Engineer: A phenylalanine flanked by lysine and arginine side chains marks this site on the target, the bacterial RNA polymerase subunit sigma-70. The binder is a three-helix miniprotein of 63 residues.

Target sequence: MTTLDPPRDLKMKMQALEMEAERTILEQLRAGNYEAFEQIYDRYSPKLTGNLVRLLKDRDLAAECLQEIFVRLWEHRGSIDPEKSIKAYLFRISENMVYDIFRKVARDEKMRAHFISFTTEAYDHIEKALFDQEGRQLLHEAIDKLPPQRKRVYSMCKLEEKSYKEVADLLGISQAAVNDHVTKANAFLKDYFSSHPSLPVLILASLLYNSLS

Starting binder: SRLELQFARAINIIYVLLQEREEGADISEDVIRELLREAVEAAENGDEDALEEVIEKAYEELS

Modelled complex:
């Protein structure tokens, strides 16, 4: 029989105790204690690995990045400030490595497609966690306020996920005209939702991501 | 494409903040929403410096 049904307060108390113990570990790591290094590795490597695999879609490359993160931690251990977040430090190194990889191999279509796919998945998760069905209805209501042709272009591009070329061909207009409609629709929606800050932000992120891809 | 990568970088760290909040970290839902709004606005304006500011703010929240 388990008595562990951790309410939010118990989780917060456990986190505080872990942070205090972590400070001691970081002091030991700064002093060159290898067991302290292993404890930090064991604590953070699962989350770092999960993030790296999601971003890179390549377990071998993710493992190489993970190793480099901890090599850098060990090499710079003397500069560790035990009062600062080691979690943020490790994630920053991780994200910088991934970003550098994608910048250096920008023409590798497979690597780029994986990065875009992860960003879409991350956006979808954020949207589900922060918004509900009512938010989507507000978007549809705002789209309905667009002029008829612009509404049609916008819906085909953003809700039906058709390419600008496909929409241009279907409607018998230029791709430049499709882009103009989408741009003006985005401007309208941004202005329309300016007084509804939490919902329009996620809607705008979806619109902008599709425009950037 | 550099703007795309900077925006995706911002979205990814905001995603990390959301994961941390779901695990019980003391991170406000409203802060996550504001960071996302700022990232979208910065990317729409082509403002890479503003995107970097969003990224830095997100890491401060992770701390």
């Amino acid at each position: 029989m388990t008595t562990l049904d951790p309410p939010r307060d118990l989780k917060m108390k456990m986190q505080a105790l872990e942070m205090e113990a972590e400070r001691t570990i970081l002091e030991q790591l700064r002093a060159g204690n290898y067991e302290a290094f292993e404890q930090i590795y064991d604590r953070y490597s699962p989350k770092l690995t999960g993030n790296l695999v999601r971003l890179l879609k390549d377990r071998d490359l993710a493992a190489e990045c993970l190793q480099e993160i901890f090599v850098r931690l060990w090499e710079h251990r003397g500069s560790i400030d035990p009062e600062k977040s080691i979690k943020a430090y490790l994630f920053r190194i991780s994200e910088n490595m991934v970003y550098d990889i994608f910048r250096k191999v920008a023409r590798d279509e497979k690597m780029r497609a994986h990065f875009i796919s992860f960003t879409t998945e991350a956006y979808d998760h954020i949207e589900k966690a922060l918004f509900d069905q009512e938010g989507r209805q507000l978007l549809h209501e705002a789209i309905d306020k667009l002029p008829p042709q612009r509404k049609r272009v916008y819906s085909m591009c953003k809700l039906e996920e058709k390419s600008y070329k496909e929409v241009a061909d279907l409607l018998g207009i230029s791709q430049a005209a499709v882009n103009d409609h989408v741009t003006k629709a985005n401007a309208f929606l941004k202005d329309y939702f300016s007084s509804h800050p939490s919902l329009p932000v996620l809607i705008l992120a979806s619109l902008l991501y599709n425009s950037l891809s | 494409s550099r703007l795309e990568l900077q925006f995706a970088r911002a979205i990814n760290i905001i995603y990390v903040l959301l994961q941390e909040r779901e695990e019980g970290a003391d991170i406000s839902e409203d802060v996550i929403r504001e960071l996302l709004r700022e990232a979208v606005e910065a990317a729409e304006n082509g403002d890479e410096d503003a995107l970097e500011e969003v990224i830095e703010k997100a890491y401060e929240e992770l701390s």

Analyst: Every structure and binding effect we discuss is a model's prediction, not an experimental finding. Each variant is compared with the baseline, the best design up to that point.

Engineer: What happens with Asn12 to Val and Tyr15 to Ile, in the binder's first helix?

Analyst: Asn12 rests against target Leu55 and Phe118, and Tyr15 against Arg54, Ala122, His125 and Ile126. The variant ranks far lower. It has no reliable placement on the target, so contacts cannot explain the loss or separate the edits.

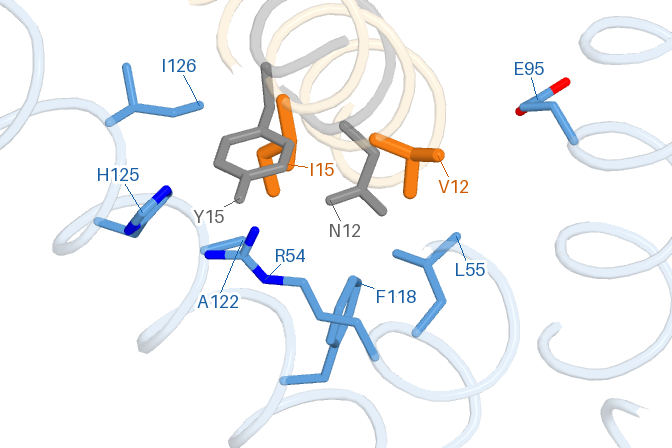
Tyr15 to Ile and Asn12 to Val near target Arg54, Leu55, Phe118 and His125, with old side chains gray, new ones orange and target residues blue. The close-ups each come from a single predicted structure, whose polar contacts are dashed; the description keeps to bonds found in a majority of the models.

Engineer: And Leu62 to Lys, in the third helix?

Analyst: Leu62 sits against target Lys87, Ala88 and Phe91. The predicted effect is strongly negative, and the binding position becomes uncertain. Lysine probably gives up hydrophobic packing while bringing a positive charge near Lys87.

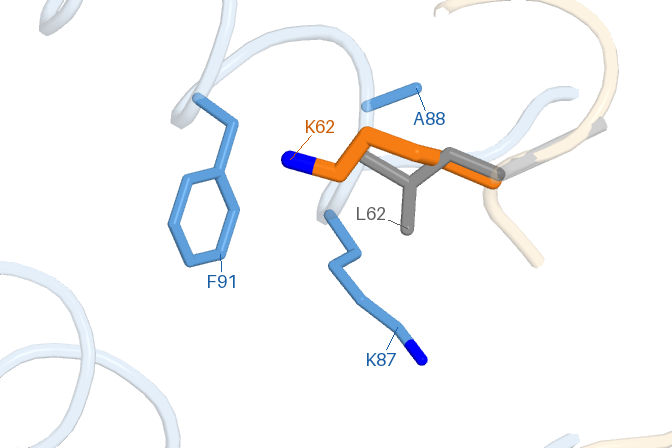
Leu62 to Lys, laid onto the earlier pose beside target Lys87, Ala88 and Phe91.

Engineer: What about Glu29 to Leu in the second helix, with Tyr59 to Phe in the third?

Analyst: Glu29 touches target Leu130, while Tyr59 lies on Phe91 and Arg92. This variant ranks higher and becomes the baseline. Both positions keep their partners, with Leu29 adding target Gln133 and Phe59 adding Glu95. Less polar side chains may pack better here, though neither edit can take sole credit.

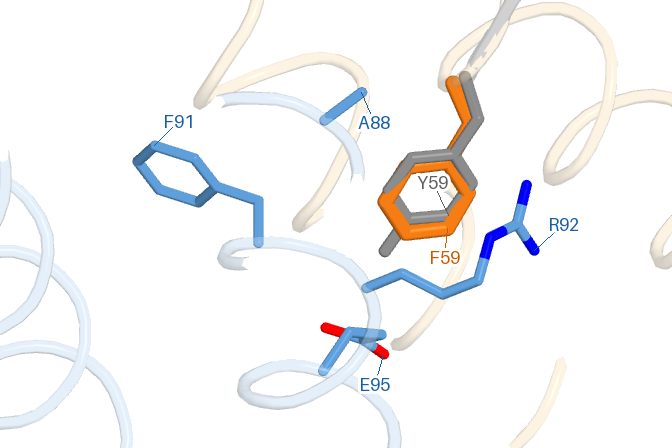
Tyr59 to Phe near target Phe91, Arg92 and Glu95.

Engineer: How do Gln19 to Phe and Glu23 to Asp fare, late in the first helix?

Analyst: Gln19 hydrogen-bonds to target Arg54, and Glu23 forms a salt bridge with Lys47. The modelled interaction gets weaker. The binder shifts, Phe19 meets target His125, Ile126 and Ala129, and the shorter Asp23 finds no lasting partner. The added packing apparently fails to repay the lost polar links.

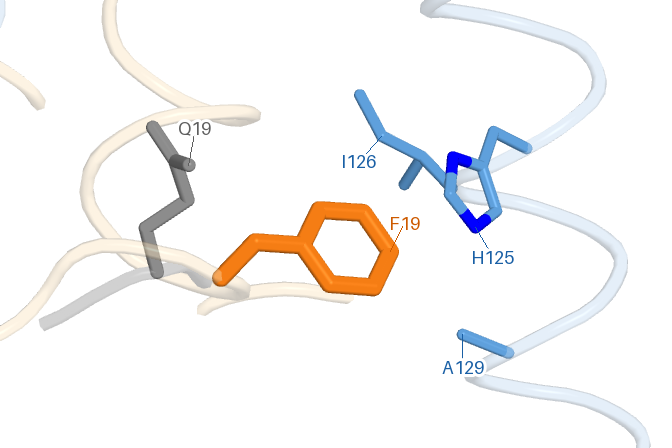
Gln19 to Phe near target His125, Ile126 and Ala129, with the old binder overlaid on the new pose.

Engineer: Suppose we pair Leu5 to Met, early in that helix, with Phe59 to Tyr?

Analyst: Leu5 contacts target Tyr99, Phe102, Arg103 and Phe115, and Phe59 contacts Phe91, Arg92 and Glu95. The pair is predicted to be harmless but no real help, so the baseline stays. Met5 keeps only Tyr99 and Phe115, and Tyr59 loses Glu95. A new hydrogen bond from binder Asn12 to target Arg54 may compensate.

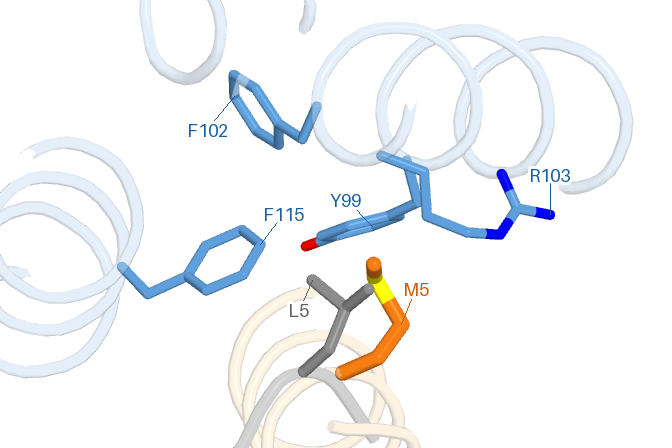
Leu5 to Met among target Tyr99, Phe102, Arg103 and Phe115.

Engineer: What does Val16 to Tyr do?

Analyst: Val16, in the first helix, leans on target Phe91. The ranking is about the same, and valine stays. Tyr16 keeps Phe91 and reaches target Lys47, while binder Asn12 loses target Leu55. There seems to be room for a ring, but little to gain.

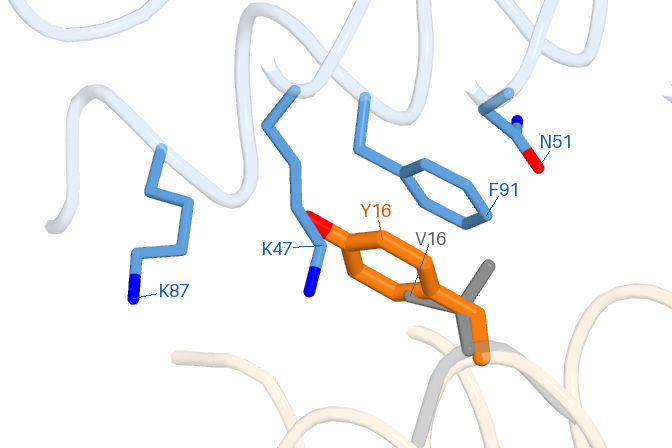
Val16 to Tyr beside target Lys47 and Phe91.

Engineer: And Ala8 to Tyr, also in the first helix, with Leu29 to Phe?

Analyst: Ala8 faces target Phe115 and Thr119, and Leu29 faces Leu130 and Gln133. The variant is inferior by the score. Tyr8 adds target Ile116 and Phe29 adds Ala129, so the contacts alone do not explain the drop. One or both rigid rings may fit awkwardly.

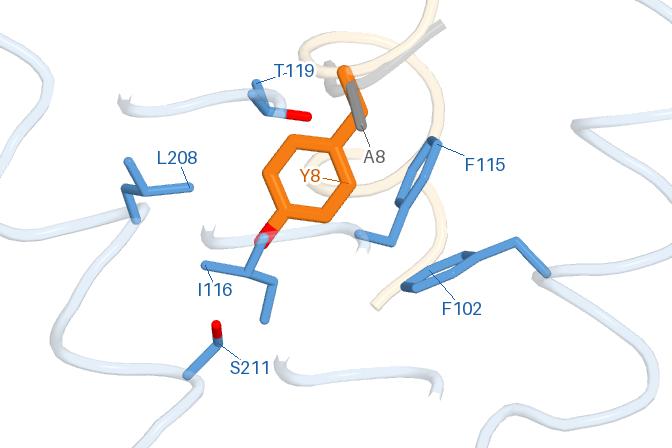
Ala8 to Tyr near target Phe115, Ile116 and Thr119.

Engineer: What about the neighboring edit, Arg9 to Met?

Analyst: Arg9 lies along target Glu95 and Tyr99, with a salt bridge to Glu95 and a hydrogen bond to Asn96. The edit is predicted to be helpful and enters the baseline. Met9 nestles against target Val98, Tyr99 and Phe102. This largely hydrophobic patch probably suits a flexible nonpolar chain better than a charge.

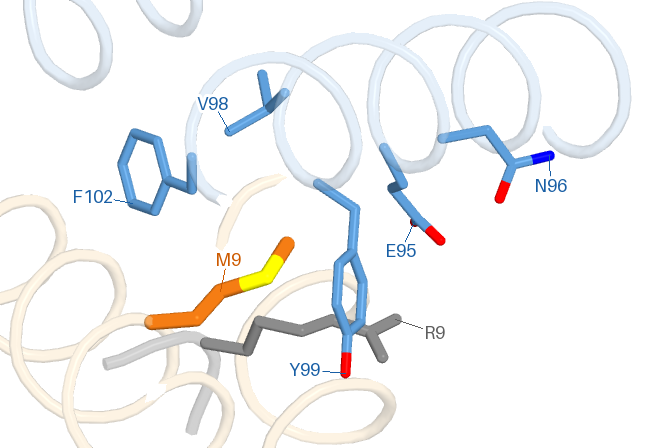
Arg9 to Met among target Glu95, Asn96, Val98, Tyr99 and Phe102.

Engineer: How about Tyr15 to Ala together with Phe59 to Tyr?

Analyst: Tyr15 now touches target Phe118, Ala122, His125 and Ile126 and hydrogen-bonds to His125, while Phe59 touches Glu95. The modelled interaction gets much weaker. In a shifted pose, Ala15 retains only Ile126, and Tyr59 lies on target Phe91 and Arg92. Lost packing and bonding at position 15 is a plausible cause, though it is not isolated.

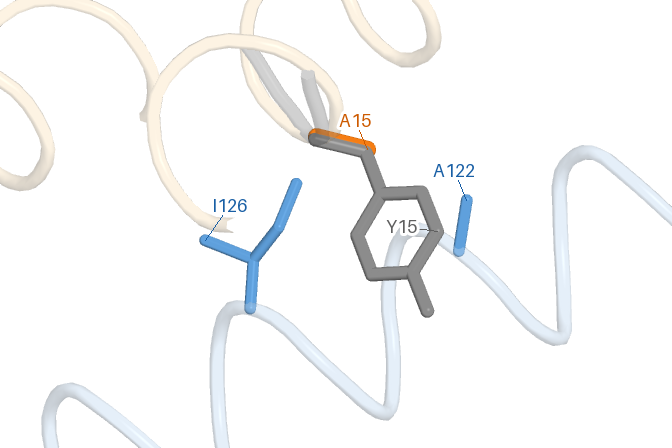
Tyr15 to Ala near target Ala122 and Ile126, with the old binder overlaid on the new pose.

Engineer: And Ala8 to Met with Tyr15 to Asp?

Analyst: Ala8 still faces target Phe115 and Thr119, and Tyr15 has the contacts just described. The predicted effect is positive, and both edits join the baseline. The binder repositions, setting Met8 against target Phe102, Phe115 and Phe118. Asp15 keeps Ala122, Ile126 and the His125 hydrogen bond, and gains a salt bridge to target Arg54. Either the aromatic packing or the charge pairing could be responsible, or both.

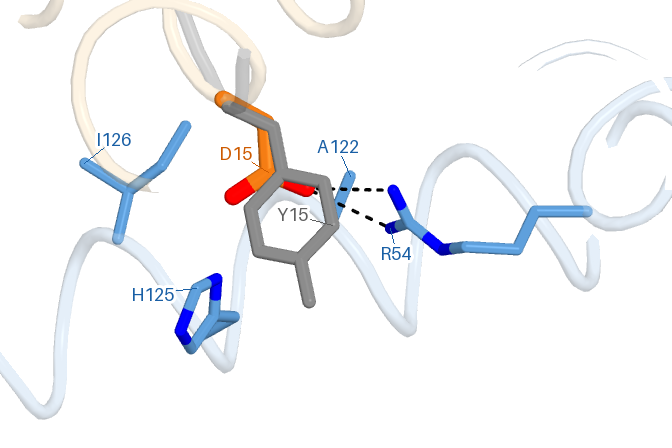
Tyr15 to Asp near target Arg54, Ala122, His125 and Ile126, shown in the new pose.

Engineer: What follows from Glu22 to Val, late in the first helix?

Analyst: Glu22 hydrogen-bonds to target His125. This variant ranks lower. Valine makes no stable contact with the target and the binder moves, which suggests that the bond helps hold this end of the helix.

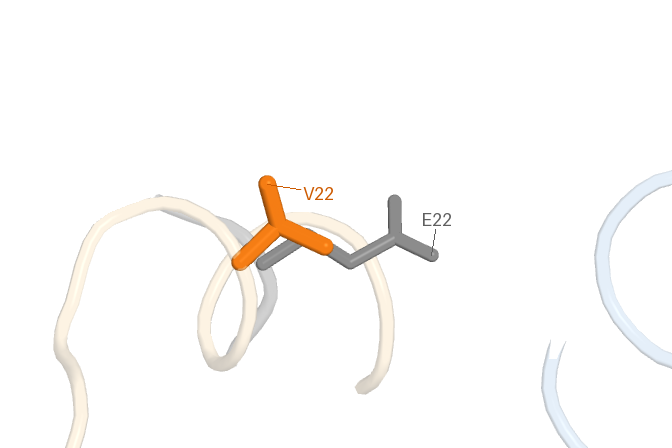
Glu22 to Val in the new pose, with no target residue close enough to draw.

Engineer: What about Arg2 to Phe at the binder's start, plus Arg33 to Leu in the second helix?

Analyst: Arg2 only grazes target Tyr99, while Arg33 rests on Leu130 and hydrogen-bonds to Gln133. Together the edits are predicted to be harmful. The pose changes, Phe2 merely brushes target Tyr99 and Arg103, and Leu33 keeps only Leu130. Losing the Gln133 bond may contribute.

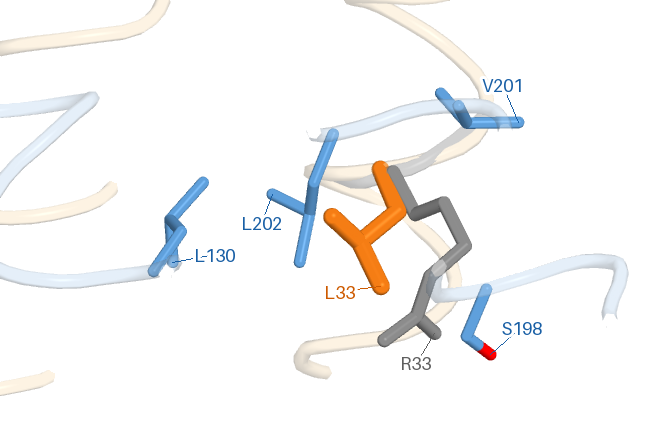
Arg33 to Leu near target Leu130, Val201 and Leu202, shown in the new pose.

Engineer: And Leu62 to Ser?

Analyst: Leu62 still covers target Lys87, Ala88 and Phe91. By the score, serine is inferior. The binder shifts, and Ser62 trades that packing for a hydrogen bond to target Asn51. Taken with the lysine result, this suggests the position needs a hydrophobic side chain.

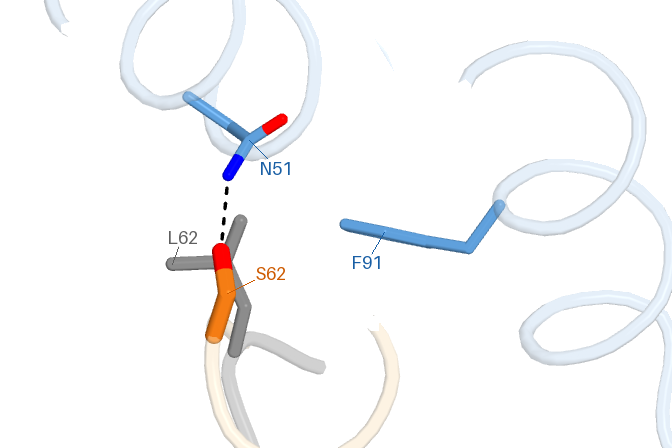
Leu62 to Ser near target Asn51 and Phe91, shown in the new pose.

Engineer: How do Asn12 to Asp and Phe59 to Met compare with the baseline?

Analyst: Asn12 now hydrogen-bonds to target Asn51 and touches Leu55 and Phe118, while Phe59 lies on Phe91, Arg92 and Glu95. The variant ranks far lower. With the binder displaced, Asp12 bonds to target Thr119 instead, and Met59 meets Leu55 and Glu95. A charge may be costly beside hydrophobic residues, and so may losing the ring against Phe91.

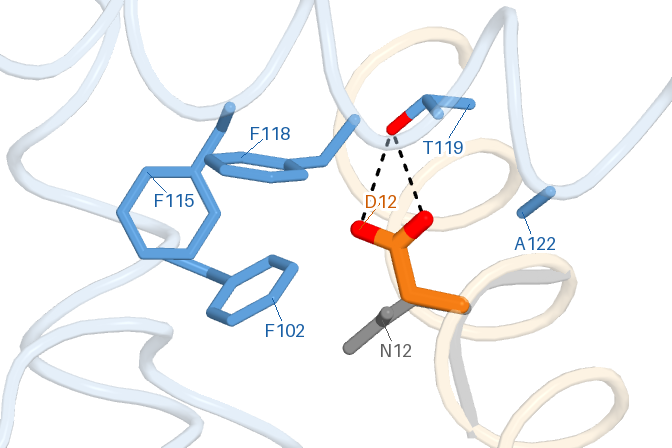
Asn12 to Asp near target Phe118 and Thr119, shown in the new pose.

Engineer: What about Asp15 to Val with Glu56 to Phe, the latter in the third helix?

Analyst: Both acids form salt bridges, Asp15 with target Arg54 and Glu56 with Arg92, and Asp15 also bonds to His125. The predicted effect is strongly negative. In an altered pose, Val15 keeps only target Ala122 and Ile126, and Phe56 lies on Glu95 and Tyr99. Removing partners for both arginines is the likely cost, though each edit's share is unknown.

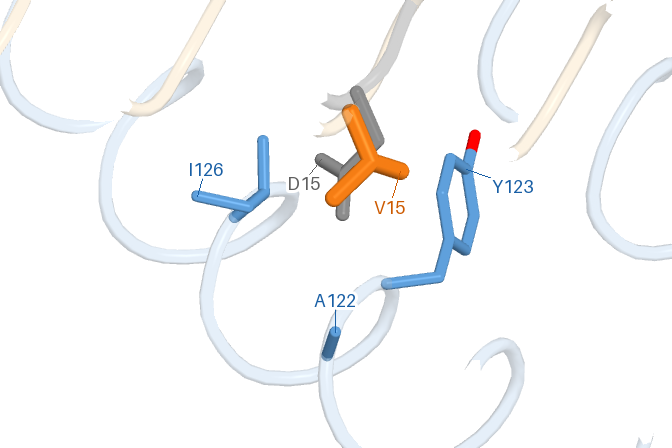
Asp15 to Val near target Ala122, Tyr123 and Ile126, shown in the new pose.

Engineer: And Leu29 to Glu with Phe59 to Tyr, restoring the starting residues there?

Analyst: Leu29 touches target Leu130 and Gln133, and Phe59 touches Phe91, Arg92 and Glu95. The modelled interaction gets much weaker. Glu29 keeps only Leu130 and Tyr59 only Phe91, while binder Arg33 moves its hydrogen bond from Gln133 to the backbone of Leu130. Since Tyr59 is tolerated alongside Met5, position 29 may matter more, but that comparison involves a different baseline.

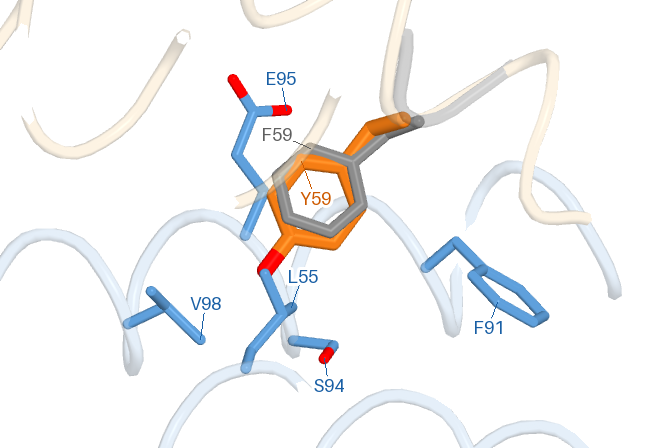
Phe59 to Tyr near target Leu55, Phe91 and Glu95, shown in the new pose.

Engineer: Which design is best overall?

Analyst: The one carrying Ala8 to Met, Arg9 to Met, Tyr15 to Asp, Glu29 to Leu and Tyr59 to Phe. It ranks far higher than the start, and its interface is predicted with confidence.

Final binder: SRLELQFMMAINIIDVLLQEREEGADISLDVIRELLREAVEAAENGDEDALEEVIEKAFEELS

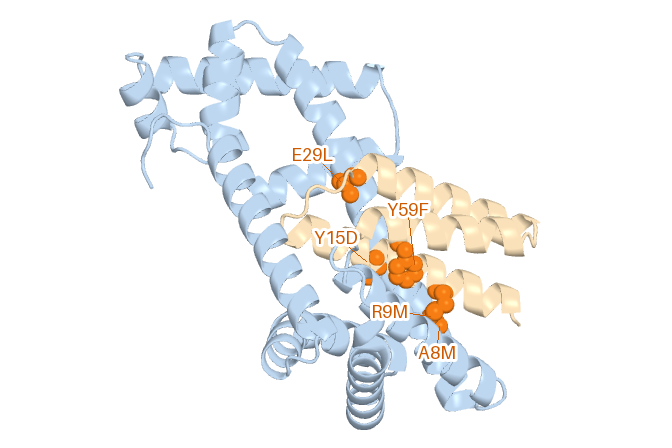
The final complex, with the target pale blue, the binder pale orange and side chains that differ from the start as orange spheres.

Engineer: So what does this target want from a binder?

Analyst: The predictions favor hydrophobic packing supported by specific polar links. On the first helix, that means flexible nonpolar side chains, with Met8 against target Phe102, Phe115 and Phe118, and Met9 against Val98 and Tyr99. Binder Val16, Phe59 and Leu62 surround target Phe91, and binder Leu29 covers target Leu130.

The favored polar residues are a neutral Asn12 toward target Asn51, and acids at binder positions 15, 22 and 56 toward target Arg54, His125 and Arg92, respectively. Single edits support the choices at 9, 22 and 62, while most others rest on paired edits and are less certain.

The predictions discourage polar residues at 62 and swapping the polar links at 22, 33 or 56 for hydrophobic side chains. They also cast doubt on a charge at 12 and on rings at 8 and 29 together, where touching more of the target still gives a lower rank.